Binder variants against phosphoribosylglycinamide formyltransferase

The target was phosphoribosylglycinamide formyltransferase from Staphylococcus epidermidis.

Target sequence: MTNIAIFASGSGSNFENIVKHIQTGQLSGINVTALYTDNEGVPCIDRAKNLNIPIHINKPKDFSSKSLYEQHLLKLLSSEEVQWIVLAGYMRLVGQDLLQAYEGRILNIHPSLLPKFKGLDAIGQALESGDTVTGSTVHYVDSGMDTGEIIEQQQCDIKPDDTKEQLEDRVKHLEYELYPRVIAKIIK

Starting minibinder sequence: SLSEINEPLSPETLKLLRELAPVLKEYKKLMKAKDKDIERLYELYWEIADYLAELGRLQYQIKKKGNPERSEADVYKEAFNRMWKYGEIIMDNQ

Computed backbone of the complex, before any changes:
Amino acid sequence: MTNIAIFASGSGSNFENIVKHIQTGQLSGINVTALYTDNEGVPCIDRAKNLNIPIHINKPKDFSSKSLYEQHLLKLLSSEEVQWIVLAGYMRLVGQDLLQAYEGRILNIHPSLLPKFKGLDAIGQALESGDTVTGSTVHYVDSGMDTGEIIEQQQCDIKPDDTKEQLEDRVKHLEYELYPRVIAKIIK
Amino acid sequence: SLSEINEPLSPETLKLLRELAPVLKEYKKLMKAKDKDIERLYELYWEIADYLAELGRLQYQIKKKGNPERSEADVYKEAFNRMWKYGEIIMDNQ
Repeated sequence: MTNIAIFASGSGSNFENIVKHIQTGQLSGINVTALYTDNEGVPCIDRAKNLNIPIHINKPKDFSSKSLYEQHLLKLLSSEEVQWIVLAGYMRLVGQDLLQAYEGRILNIHPSLLPKFKGLDAIGQALESGDTVTGSTVHYVDSGMDTGEIIEQQQCDIKPDDTKEQLEDRVKHLEYELYPRVIAKIIK
Repeated sequence: SLSEINEPLSPETLKLLRELAPVLKEYKKLMKAKDKDIERLYELYWEIADYLAELGRLQYQIKKKGNPERSEADVYKEAFNRMWKYGEIIMDNQ
């Protein structure tokens, strides 16, 4: 049984999908100790409540430094014997305290075919690019922005008449298969 | 121009968008640079995350009340994307 923490800042769709894969037995040997979120009043919290997952809400602005924020998270992670951090729509760049403690044990999913379209608004970047394909990437987290070692990617089409919302949904649905598959491969 | 924003925005929302715009402009400039200042990008990313969290939450609460039968994730994502778009509009007109 491997303990993981899932980090999310907003909608929590990948968080919900991962938890449902665990609870239905599609993903075995994994225990989600808690949702870690940096925001209150966002849908990932309601999803965690509905799935009976413990919740830690810690806002970085309540701490005098980013390091003190991350040290507080590390106390919680240690108390829950968390072995892996799974980022699922977490909008904060991971800092040195988390990186040093969890070196090689932090996963992220990014809605592009990395190294293309790093950073914020990857879906919008893809739409503006003229490319006919995009996708999603699961990678290890390092000190850069979307620069860690790629584990697996999966592509989808960019259709000529796609809205941002349509492409976003198409990428999201492939992530629902991709992320649990990588977690099963890597975390066990 | 602000006329490209085709819905009423509260003074609070507009104030946050006006504060976000210069941060977003510097972020996009650094993301295009060959030699990226990673420490500065880290700071800008955190500032943008703070602004978008506040904007997204405010707009999500407003939009959810008006559309109670919609998926919470869809409502939140739509609000987030709209605030991002408005931030870009203001950035381009500064």

All structures and binding outcomes described here came from computation rather than experiment.

The first variant changed N to Y at position 81, in the binder's third helix, where asparagine hydrogen-bonded to target E168. Predicted binding was reduced, so the starting design remained the running best. Tyrosine kept the bond and lay against target K164, E165 and E168, but binder E72, K77 and W84 lost contacts. The larger ring may have shifted their helix.

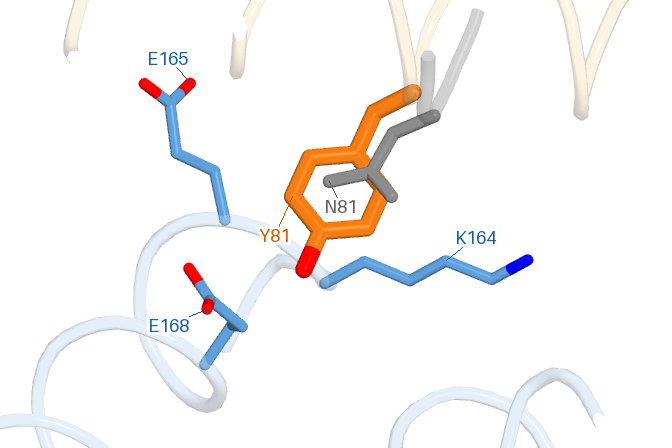
N to Y at position 81, with the old side chain gray, the new one orange, and target K164, E165 and E168 blue. Each close-up shows one of several predicted models, with close polar atoms joined by dashes; the description keeps to bonds found in a majority of the models.

I to G at position 48 replaced a second-helix residue that rested on target L120. This was predicted to be very harmful and was dropped. Glycine made no lasting contact with the target, so the cost probably came from lost hydrophobic packing, perhaps along with a less stable helix.

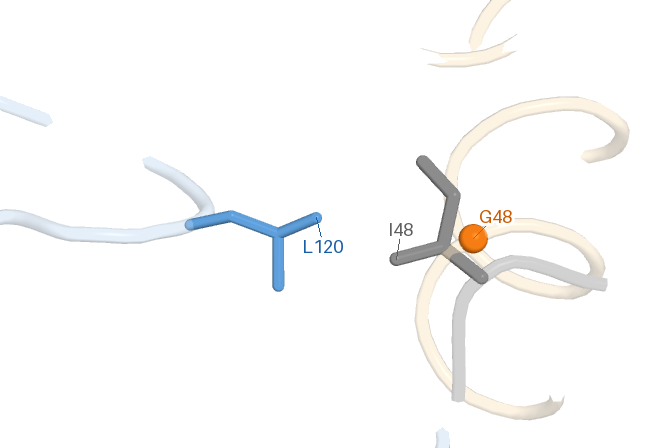
I to G at position 48, beside target L120.

In the third helix, K to R at position 77 replaced a lysine lying against target E168. Predicted binding improved, and this variant became the running best. Arginine touched target E165 and E168 and formed salt bridges with E168 and D169. Its broad, positively charged tip likely suited this acidic patch better than lysine's compact one.

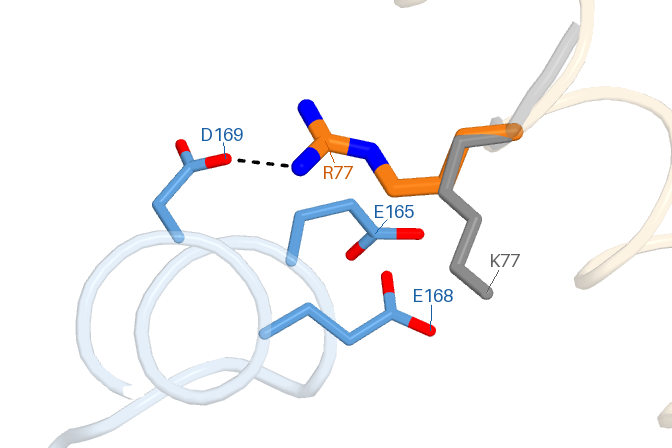
K to R at position 77, with target E165, E168 and D169.

Next came A to L at position 53, in the second helix, where alanine's backbone hydrogen-bonded to target N39. The replacement was predicted to be helpful and joined R77 in the running best. Leucine reached target S9 and M91, apparently filling space that alanine had left open.

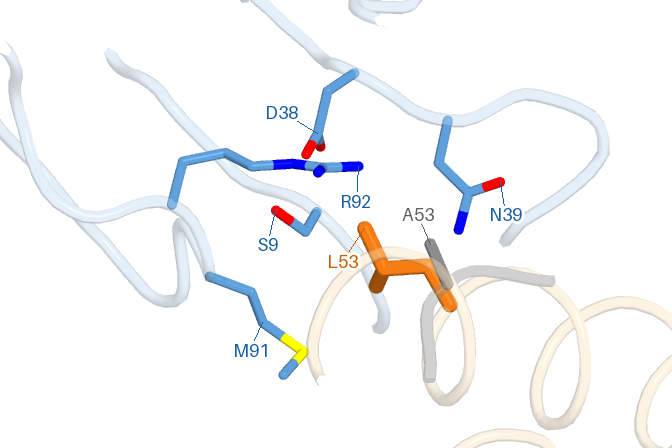
A to L at position 53, near target S9, N39 and M91.

Y to M at position 42 exchanged a second-helix ring that touched target K66, L93 and G95. Predicted binding was essentially unchanged, and the running best kept tyrosine. Methionine retained only the contact with target L93, suggesting that the ring's other contacts added little.

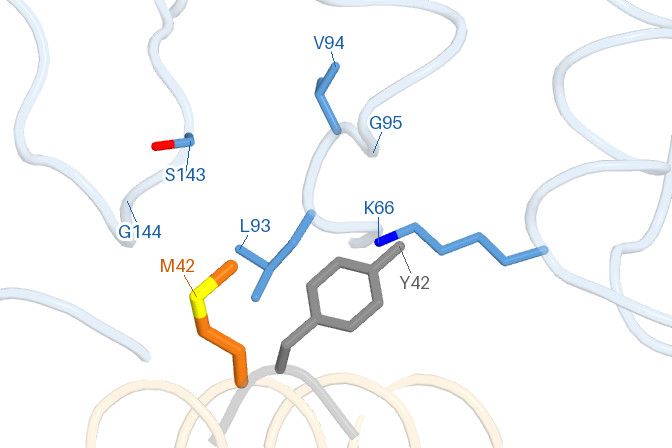
Y to M at position 42, near target K66, L93 and G95.

One variant combined Y to I at position 60, E to G at position 72 and Y to T at position 76. The old residues, on the second and third helices, all met target P43. Binder E72 also sat near the similarly charged target D46, and binder Y76 covered target G10, S11 and V42. Predicted binding was greatly reduced, and the set was discarded. Isoleucine only grazed target V42, glycine hardly reached P43, and threonine kept just G10 and P43. Losing the rings over this surface may explain the result, though no replacement could be blamed individually.

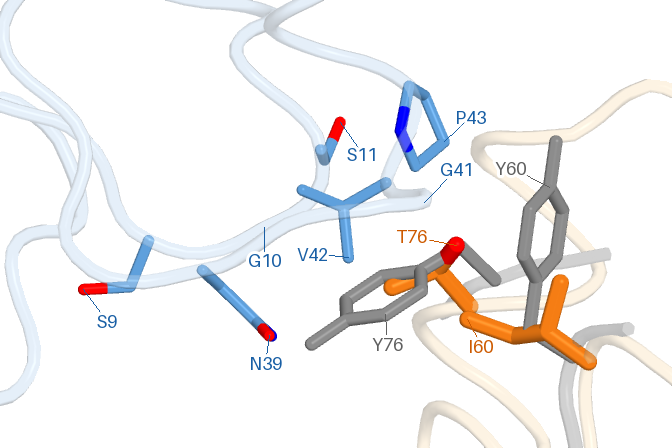
Y to T at position 76 and Y to I at position 60, with target G10, S11, V42 and P43.

Another combined L to I at position 41, Y to H at position 45 and A to G at position 73. In the second helix, leucine touched target M145 and tyrosine touched L93, L120 and M145. In the third, alanine brushed target S11, P43 and R47. Together the replacements were predicted to be harmless, but they were not carried forward. Each new residue kept its predecessor's partners, which probably explained the tolerance.

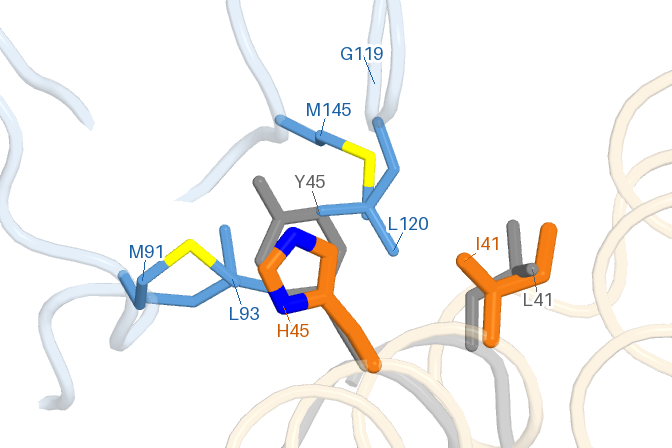
Y to H at position 45 and L to I at position 41, with target L93, L120 and M145.

L to Y at position 53 replaced the leucine seated against target S9 and M91. A large reduction in predicted binding followed, and leucine stayed. Tyrosine hydrogen-bonded to target S9 and D38 and also touched N39, M91 and R92. However, binder A49 lost target M91 and R92, and binder L52 lost M91. Despite its own added contacts, the ring may have pushed its neighbours off the target.

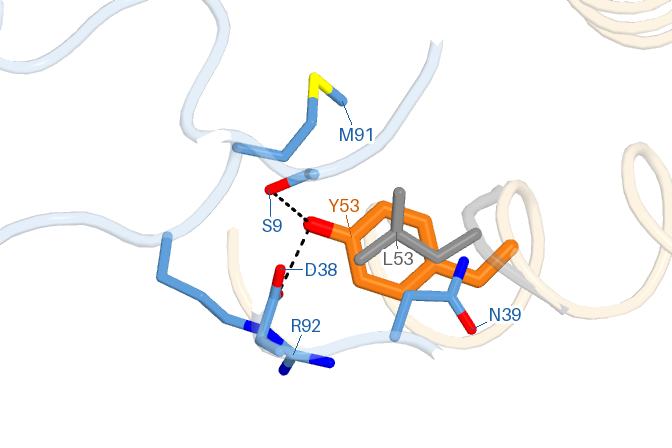
L to Y at position 53, among target S9, D38, N39, M91 and R92.

E to D at position 72 shortened the acidic side chain that touched target P43 near D46. This left predicted binding about the same and the running best unaltered. Aspartate still met target P43 and still put a negative charge near D46, so any repulsion presumably persisted.

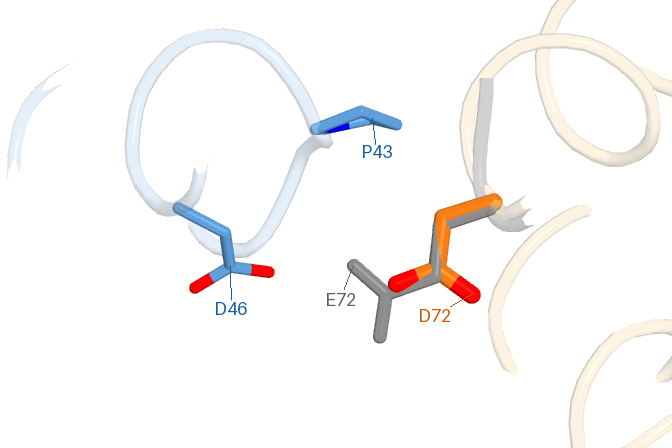
E to D at position 72, beside target P43 and D46.

In the second helix, D to V at position 50 replaced the salt-bridge partner of target R92. The change was predicted to be harmful and was not kept. Valine scarcely reached that arginine, and its inability to offer either a charge or a side-chain hydrogen bond was the likely cost.

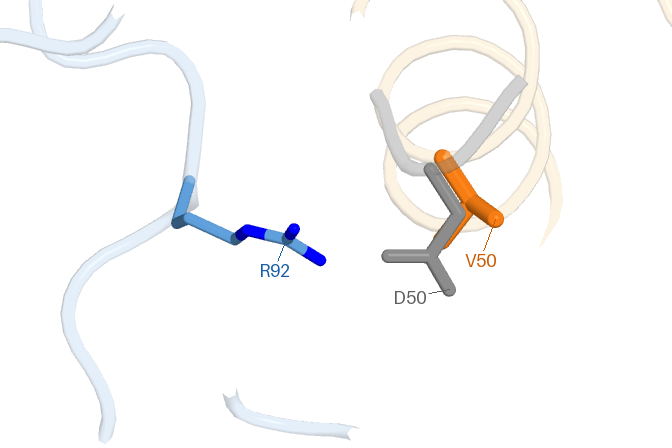
D to V at position 50, facing target R92.

W to N at position 84 replaced a third-helix tryptophan that lay on target L120 and D121 and hydrogen-bonded to the latter. Predicted binding was reduced, so tryptophan remained. Asparagine made only glancing contact with target D121 and K164, and was probably too short to cover this loop.

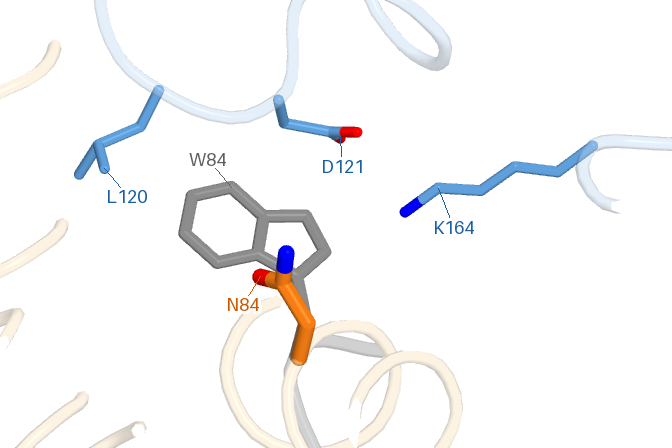
W to N at position 84, with target L120, D121 and K164.

L to F at position 53 again exchanged the leucine touching target S9 and M91. It was predicted to be strongly harmful and was set aside. Phenylalanine met target S9, N39 and M91, while binder A49 and L52 lost the same contacts as with tyrosine. That shared pattern pointed to ring bulk, rather than tyrosine's hydroxyl, as the problem.

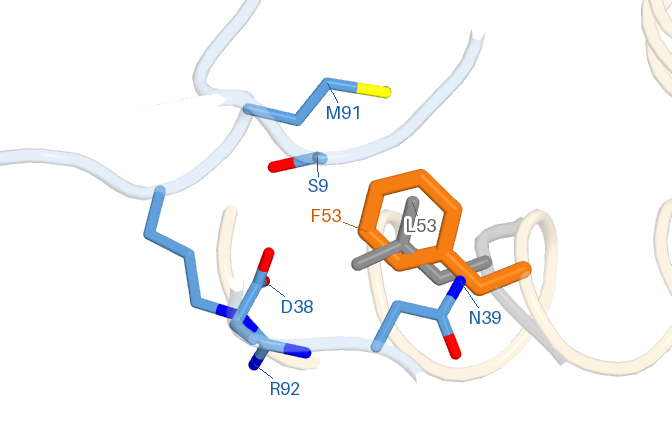
L to F at position 53, near target S9, N39 and M91.

F to H at position 80 altered a third-helix ring resting on target M91. With predicted binding roughly unchanged, the running best kept phenylalanine. Histidine held the same contact, so a smaller, more polar ring seemed sufficient.

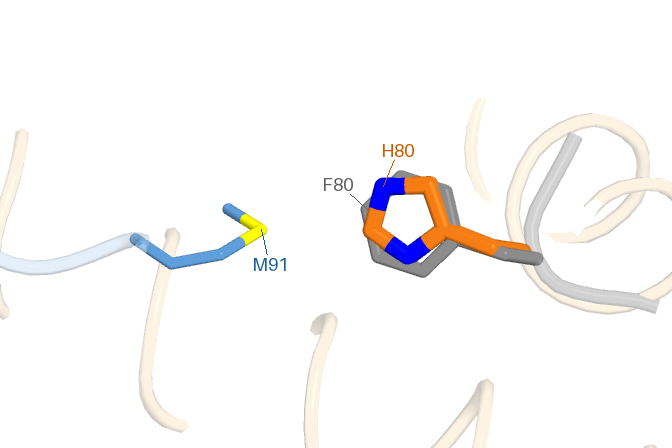
F to H at position 80, beside target M91.

L to I at position 52 changed a second-helix residue that also touched target M91. The replacement was predicted to be harmless, though it was not adopted. Isoleucine preserved the contact, probably because its size and hydrophobicity matched leucine's. A new salt bridge between binder K64 and target D46 brought no evident net benefit.

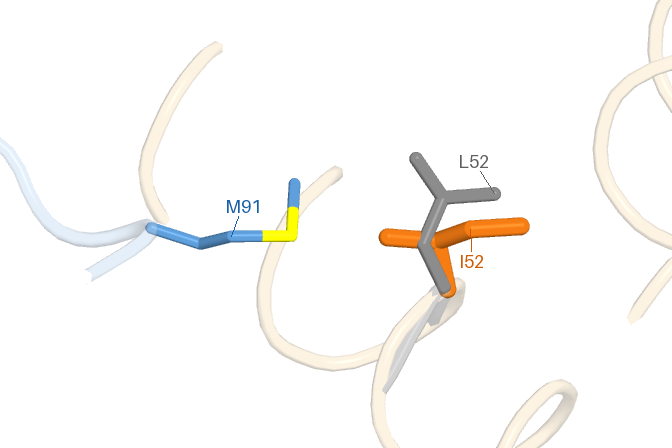
L to I at position 52, beside target M91.

Y to M at position 42, Y to H at position 45 and E to D at position 72 were then combined. Binder Y42 had touched target K66, L93 and G95, binder Y45 had touched target L93, L120 and M145, and binder E72 had met target P43 near D46. Predicted binding improved slightly, making this the running best. Methionine kept only target L93, while histidine and aspartate retained the earlier partners. The contacts did not explain the small gain, and each replacement had previously appeared in a neutral variant.

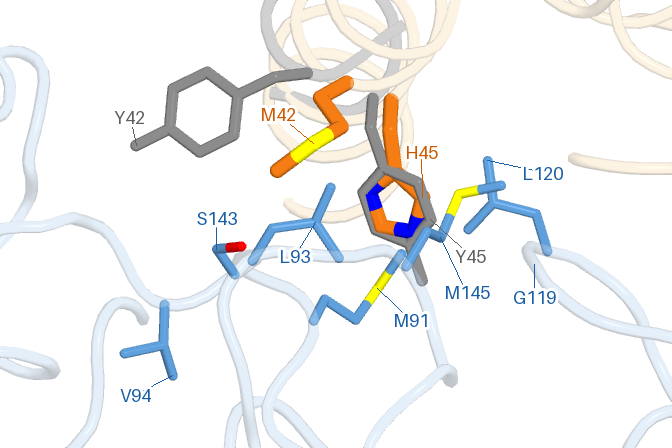
Y to H at position 45 and Y to M at position 42, with target L93, L120 and M145.

A further variant made three second-helix replacements: D to S at position 50, L to N at position 53 and Y to F at position 60. Aspartate had paired with target R92, leucine had touched S9 and M91, and tyrosine had covered G41, V42 and P43. Predicted binding was about unchanged, and the running best stood. Serine hydrogen-bonded to target R92, and phenylalanine kept tyrosine's contacts. Asparagine hydrogen-bonded to target D38 and lay against N39, bonding to it through the backbone. These polar contacts may have compensated for those lost, although opposing effects could also have cancelled.

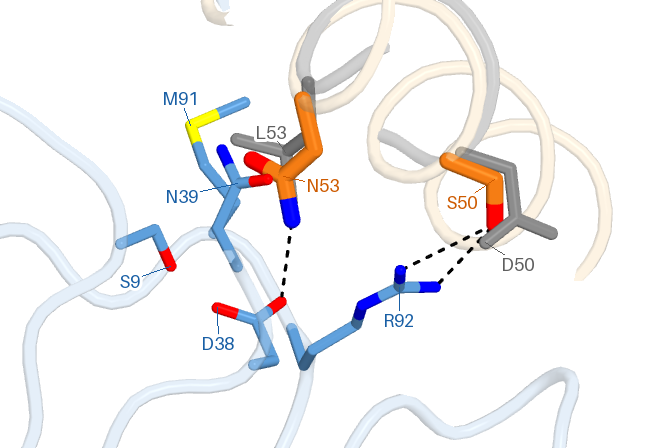
L to N at position 53 and D to S at position 50, with target S9, D38, N39, M91 and R92.

The best design overall carried M42, H45, L53, D72 and R77. Its predicted binding was greatly improved over the start, and its interface was modelled with confidence.

Final sequence: SLSEINEPLSPETLKLLRELAPVLKEYKKLMKAKDKDIERLMELHWEIADYLLELGRLQYQIKKKGNPERSDADVYREAFNRMWKYGEIIMDNQ

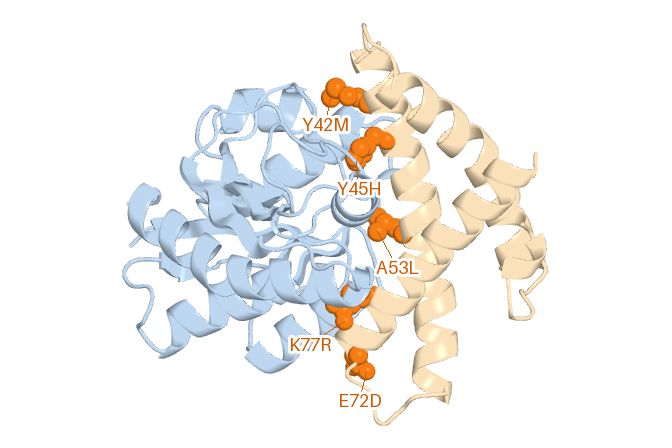
The final complex, with the target pale blue, the binder pale orange and side chains that differ from the start as orange spheres.

Against this target, the predictions favored arginine at binder position 77, facing the acidic target E165, E168 and D169, and a medium-sized side chain at position 53. Leucine was the best supported choice there, with asparagine tolerated in combination. They also favored hydrophobic isoleucine at 48 and large tryptophan at 84 around target L120, and a polar partner for target R92 at 50, either aspartate or possibly serine. Aromatic rings at 60 and 76 appeared to suit the surface around target P43, though that evidence came only from combined replacements.

Binder positions 42, 45, 52, 72 and 80 accepted replacements that preserved some or all of their packing. The predictions argued against aromatic bulk at 53, tyrosine at 81, glycine at 48, valine at 50, asparagine at 84, and shrinking 60, 72 and 76 together.